User: The target is a phosphoribosyltransferase family protein from Alphaproteobacteria: ALESLYAIPCKTLHAAPLLADWIRAEVEAPLIIGPDVESEQWVAAVAARVGAPHVVLSKQRLGDREVRIGLPDLAAHRGRRTVLIDDIASSGRTLVAAAEALGLQGFAPPVCVVVHAVFGDDALARLQAVAQQIVSTDSIPHPTNAIWLAPLIAGRRP

The starting minibinder is: DKEKFFVYIDDDDNIYLELPDSPYALKIKRDEDGGPVYYLADPDRTVVERSKDDKPLSPEFAELLAKFREKGFLTDSSN

Structure prediction before any mutation:
């Protein structure tokens, strides 16, 4: 269990260049957004490699299935394409709440980029309803896979 | 200052917009055309007014929408 916890952060850090390279190639003028404060270091690493600004949202747990997302002032980023990144997309509710909140502030539907496509039965459908695009690495086989780990794990880097 | 607003999603997937400085919330649903329909909800998240009939909004409802607009929360560019 302890090794699994460390492995997740280490694998997430290794994935950051892959996510960044995909975002830089596929998303014009992105704003990199993490769903919570605990992810800020990882989000910042992705954003730095993309050459884009980043923000993180706040999350308040109000119950088992209830979620409350707080958004900061995003006026300086108006016009950018929002990119929600996450390492494990198991519940989907946080990403859905974030996507809804961004839409209500006038941003176009976000691009969602996750490392591990651990979507529950209905989480993918919910997110598809509010996101422009959902992509994941191939760490877990899934219809959203678009970022391939094996060639980059073998040491091929630009 | 910090957060401009909050989005709350309940167990039934109802969406509420909340402001730090208002006791009311906006409940949001989408109609058959995909457009947003707003409801005024009290602090217990009970709906007290609906907007889907194009009639004039109550002062409380209009004030809440104005607070969202003043803080940069817009429902669309046309309004």

How does it sit?

Expert: All structures and effects here come from computational prediction, and none is confirmed by experiment. The binder's first strand pairs with a target strand, with backbone hydrogen bonds running from binder Lys4, Phe5, Val7 and Ile9 to target Leu71, Ile69 and Val67. Nonpolar binder side chains lie against the target helix spanning Arg93 to Gln105, while binder Asp13 and Glu18 form salt bridges with target arginines.

User: What does E18S do? Binder Glu18, on the second strand, pairs with target Arg68.

Expert: It is predicted to impair binding and is dropped. The variant cannot be placed reliably on the target. Serine is short and uncharged, so losing the salt bridge is the likely cause.

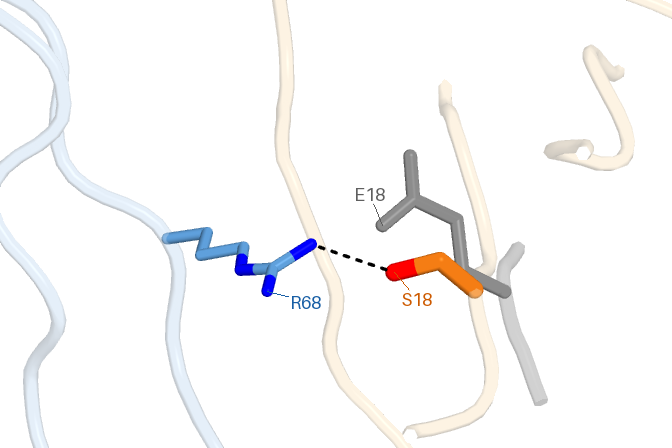
E18S beside target Arg68, with the old side chain gray, the new one orange and target residues blue. Each close-up shows one of several predicted models, with close polar atoms joined by dashes; the text counts only contacts that most of the models share.

User: And T75S? Binder Thr75 is in a loop, without lasting target contact.

Expert: The modelled interaction is about the same, so threonine stays. Serine makes no stable contact either, and the missing methyl group seems to matter little.

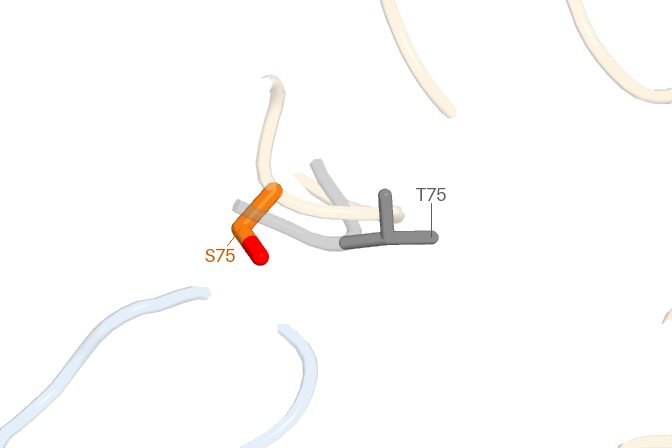
T75S, with no target residue near enough to draw.

User: What about K2A? Binder Lys2, in a loop, grazes target Leu71, Pro72 and Asp73.

Expert: It scores about level with the starting design and is not kept. Alanine loses those faint contacts, which apparently contribute little.

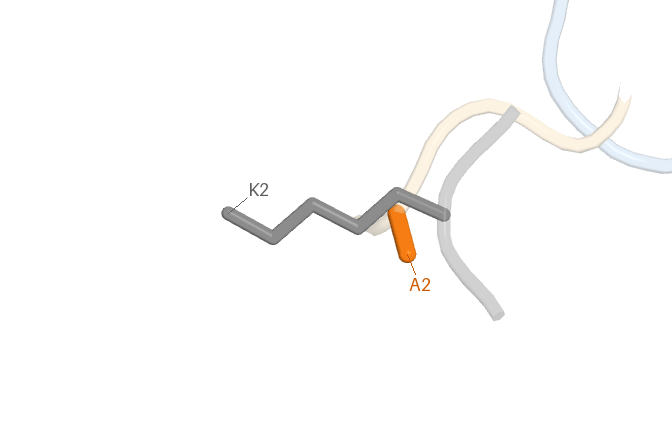
K2A, with no target residue within drawing range.

User: How does L17D fare? Binder Leu17, on the second strand, rests against target Leu104.

Expert: This edit is computed to be unfavorable, and leucine stays. No dependable binding arrangement emerges. A carboxylate is costly to bury among nonpolar groups, and it may also unsettle the binder's own sheet.

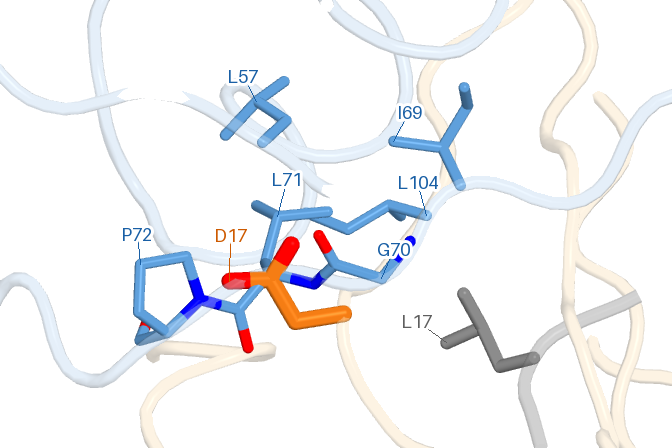
L17D laid onto the earlier pose, near target Ile69, Leu71 and Leu104.

User: What happens with F5H? Binder Phe5 lies against target Leu71 and Gln105, and its backbone bonds to Leu71.

Expert: The modelled interaction gets weaker, so the edit is set aside. The binder's position becomes uncertain. Histidine's smaller, more polar ring probably covers target Leu71 less well.

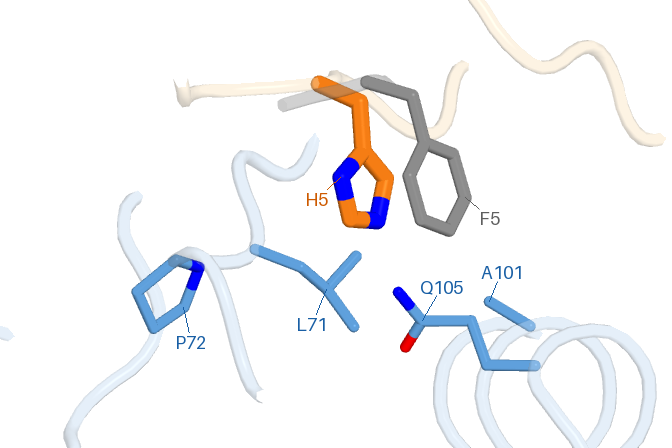
F5H with target Leu71, Pro72, Ala101 and Gln105.

User: What about E3M + I9L? Binder Glu3, in a loop, hydrogen-bonds to target Ser58 and touches Gly70. Binder Ile9 pairs with target Val67 and contacts Val96 and Ala97.

Expert: The pair is predicted to improve binding and becomes the best design so far. Binder Met3 trades the hydrogen bond for a broad contact with target Leu57, Ser58, Gly70, Leu71 and Pro72. Binder Leu9 keeps the backbone pairing and now leans on target Val67 and Arg93. Better nonpolar coverage may explain the gain, though neither edit can be credited alone.

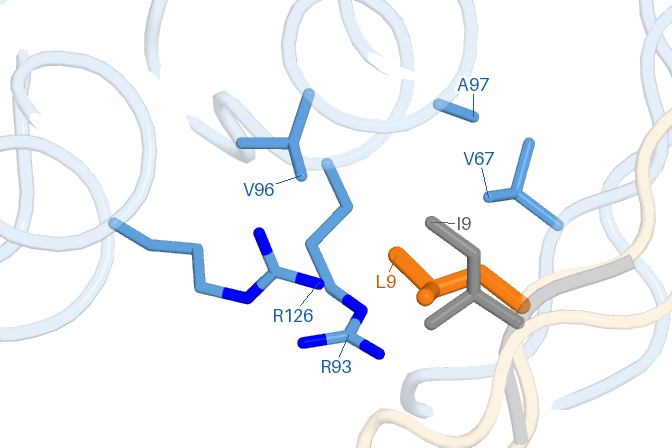
I9L among target Val67, Arg93, Val96 and Ala97.

User: And F5L + F6Q + Y8E? Binder Phe5 covers target Leu71 and Gln105, and binder Phe6 lies along target Arg68 to Gly70. Binder Tyr8 contacts target Leu62, Glu66 and Arg68, hydrogen-bonding to Glu66.

Expert: This scores far below the best design so far and is discarded. The prediction finds no convincing placement. Stripping the rings from the pairing strand probably removes much of its contact surface, and binder Glu8 could repel target Glu66.

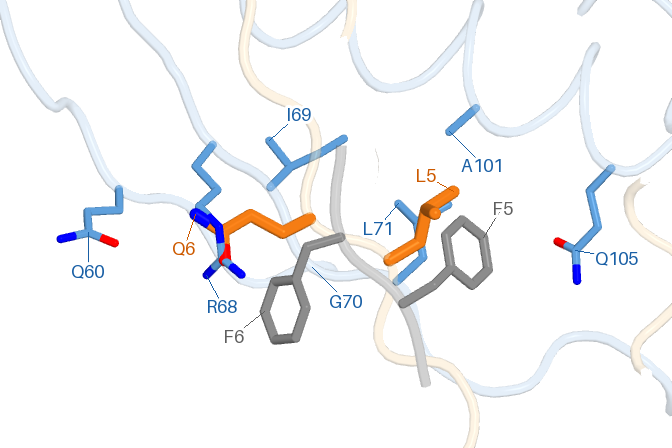
F5L and F6Q laid onto the earlier pose, near target Arg68, Ile69, Leu71 and Gln105.

User: What does L74I do? Binder Leu74, in a loop, only brushes target Leu104.

Expert: It is predicted to boost binding and is carried forward. Isoleucine touches target Leu104 just as lightly, so direct contact does not explain the gain. Nearby, the backbones of binder Gly72 and Thr75 gain hydrogen bonds to target Arg78 and Leu104. Binder Val7 shifts from target Ala101 to Ile69, and binder Phe73 eases off target Gln105. Branching nearer the backbone may reposition the loop.

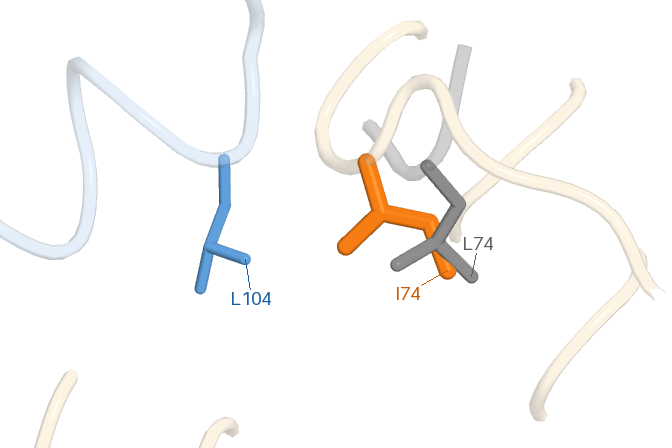
L74I beside target Leu104, with the old binder laid onto the new pose.

User: How about K2T + Y8F + F73M? Binder Lys2 skims target Pro72 and Asp73, and binder Phe73 skims target Ala101, Leu104 and Gln105. Binder Tyr8 hydrogen-bonds to target Glu66.

Expert: The combination is predicted to diminish binding and is not adopted. Binder Thr2 and Met73 remain marginal contacts. Binder Phe8 still meets target Leu62, Glu66 and Arg68, but has no hydroxyl to bond with Glu66. That is a plausible cause, although this step does not isolate it.

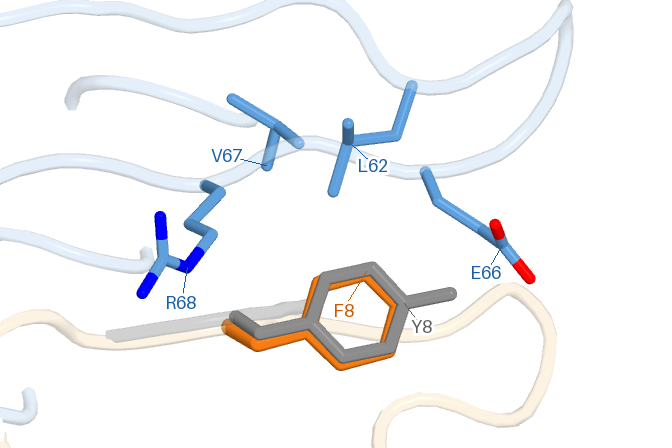
Y8F with target Leu62, Glu66, Val67 and Arg68.

User: What about K4N + F5Y + V7A, all in the pairing strand? Binder Lys4 touches target Pro72 and Asp73, binder Phe5 meets target Leu71, Ala101 and Gln105, and binder Val7 meets target Ile69 and Ala97.

Expert: The modelled interaction gets much stronger, making this the best design so far. The backbone pairing holds, and binder Asn4 keeps lysine's contacts. Binder Tyr5 retains the ring contacts and adds a hydrogen bond to target Gln105, while binder Ala7 still touches target Ile69.

Elsewhere, binder Leu9 gains target Ala97, binder Phe73 gains target Leu104, and binder Lys71 makes a backbone hydrogen bond to target Gln105. Some contacts lapse, including binder Met3 with target Leu57 and binder Leu17 with target Leu104. The new hydroxyl and a smaller residue facing the helix may together allow a closer fit.

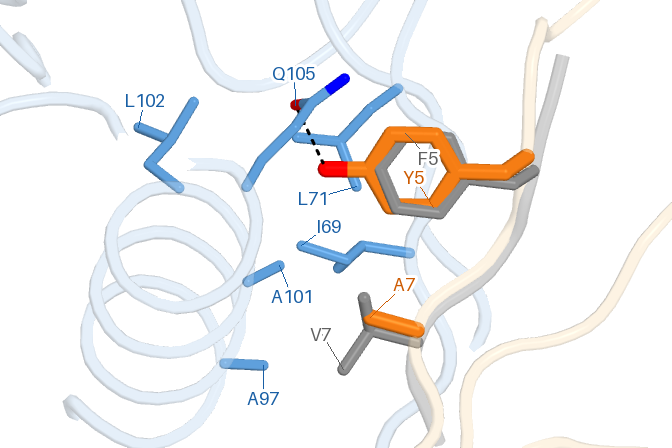
F5Y and V7A with target Ile69, Leu71, Ala97, Ala101 and Gln105.

User: And I15L? Binder Ile15, on the second strand, lies against target Glu100 and Leu104.

Expert: Predicted binding is essentially unchanged, so isoleucine stays. Leucine contacts target Ala97 and Glu100 instead, and binder Asp11 gains a backbone hydrogen bond to target Arg65. This stretch of helix seems to accept either nonpolar shape.

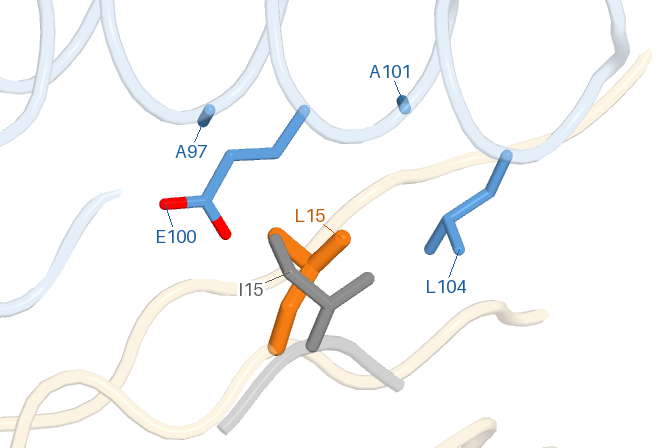
I15L beside target Ala97, Glu100, Ala101 and Leu104.

User: What does M3V + Y5F + L9D do? Binder Met3 spans target Ser58 and Gly70 to Pro72, and binder Tyr5 bonds to target Gln105. Binder Leu9 sits among target Val67, Arg93, Val96 and Ala97.

Expert: It is computed to be strongly unfavorable and is dropped. Binder Val3 reaches only target Gly70, and binder Phe5 loses the bond to target Gln105. Binder Asp9 gains a salt bridge with target Arg126 and a backbone bond to Arg93, but loses the pairing with Val67 and sits near the like charge of Glu100. The new polar contacts apparently cannot offset the combined losses.

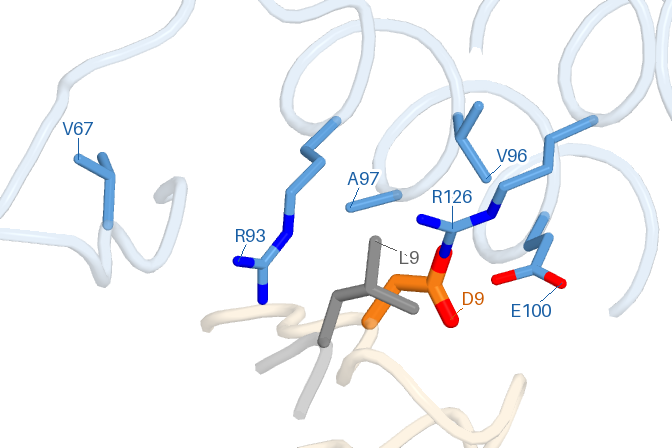
L9D among target Val67, Arg93, Ala97, Glu100 and Arg126.

User: How does F73V + S78Y fare? Binder Phe73 rests on target Leu104 and Gln105, while binder Ser78, also in a loop, has no consistent contact.

Expert: The pair scores well below the best design so far and is left behind. Binder Val73 makes a backbone bond to target Gln105 but loses the ring's packing, and binder Tyr78 finds no stable partner. Farther off, the hydrogen bonds from binder Tyr8 to target Glu66 and binder Leu9 to target Val67 disappear. Losing bulk at position 73 may shift the whole binder.

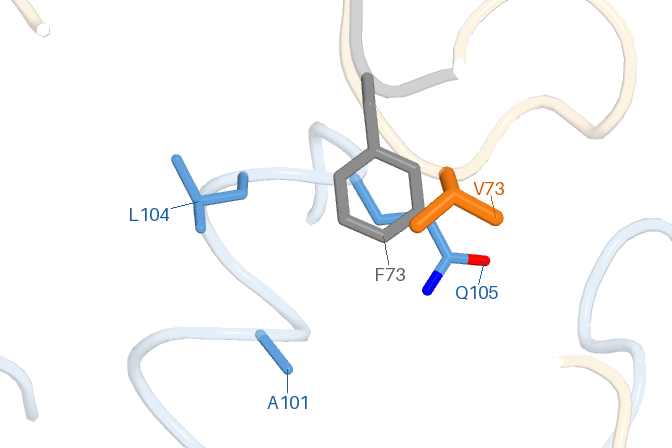
F73V near target Ala101, Leu104 and Gln105.

User: What about Y8R + F61H? Binder Tyr8 lies among target Leu62, Glu66 and Arg68. Binder Phe61, in a helix, makes no regular target contact.

Expert: These edits are predicted to impair binding severely, and neither is kept. No trustworthy complex results. Arginine could be repelled by target Arg68, and histidine might disturb the binder's fold, but their effects cannot be separated.

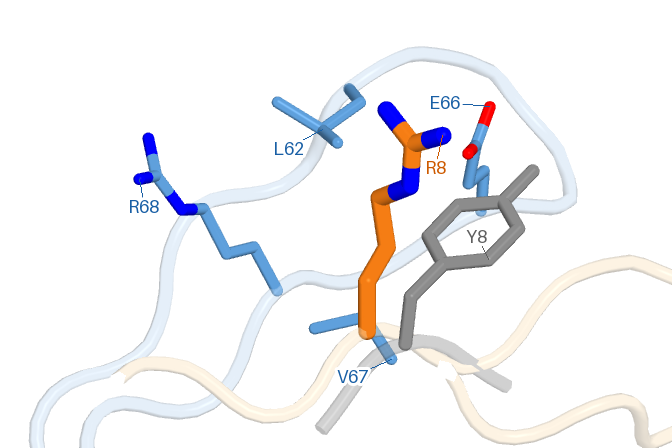
Y8R beside target Leu62, Glu66, Val67 and Arg68.

User: And D13N + K71Y + G72N? Binder Asp13 forms salt bridges with target Arg65, Arg93 and Arg126. Binder Lys71 bonds through its backbone to target Gln105, and binder Gly72 lightly contacts target Arg78 and Leu104 to Gly106.

Expert: The modelled interaction gets far weaker, so the set is rejected. Where the binder sits is unresolved. Neutralizing the aspartate that faces an arginine cluster is a likely contributor, though the other edits may also matter.

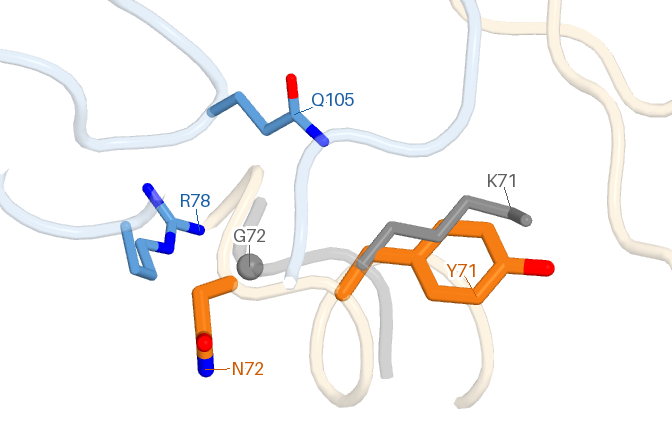
G72N and K71Y laid onto the earlier pose, near target Arg78 and Gln105.

User: What happens with Y8R + D11K + G72N? Binder Tyr8 hydrogen-bonds to target Glu66, binder Asp11 sits against that same acidic residue, and binder Gly72 grazes target Arg78 and its neighbors.

Expert: This is predicted to diminish binding and is not carried forward. Binder Arg8 forms a salt bridge with target Glu66 but lies near the positive Arg68. Binder Lys11 makes only faint contacts, and binder Asn72 gains a backbone bond to target Arg78. Binder Tyr5 and Leu9 lose some packing, which may outweigh the gains. Since this variant keeps a defined position, neither Y8R nor G72N necessarily abolishes one.

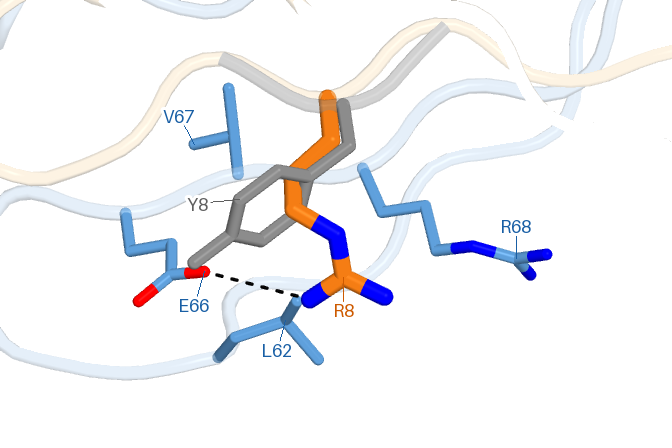
Y8R with target Leu62, Glu66, Val67 and Arg68.

User: Which design is best overall, and what does this target want?

Expert: The design combining E3M + K4N + F5Y + V7A + I9L + L74I scores far above the start: DKMNYFAYLDDDDNIYLELPDSPYALKIKRDEDGGPVYYLADPDRTVVERSKDDKPLSPEFAELLAKFREKGFITDSSN

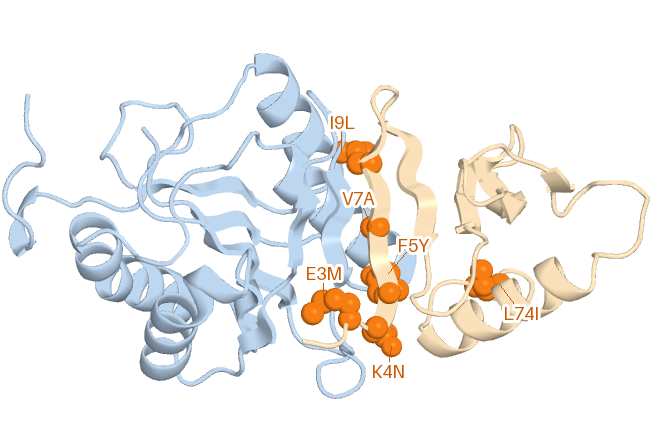
The final complex, target pale blue and binder pale orange, with side chains that differ from the start as orange spheres.

The predictions favor a strand paired with target Val67 to Leu71, carrying aromatic rings at binder positions 5, 6 and 8. Tyrosines at 5 and 8 add hydrogen bonds to target Gln105 and Glu66. A long nonpolar residue at 3, a small one at 7 and leucine at 9 complete the favored pattern, although these come from combined edits.

Facing the target helix, the predictions favor nonpolar residues at binder positions 15 and 17, phenylalanine at 73 and isoleucine at 74. Acidic residues at 13 and 18 suit the target's arginines. They argue against removing those charges, stripping the strand's rings, or placing aspartate at the nonpolar positions 9 and 17, even where it gains a salt bridge.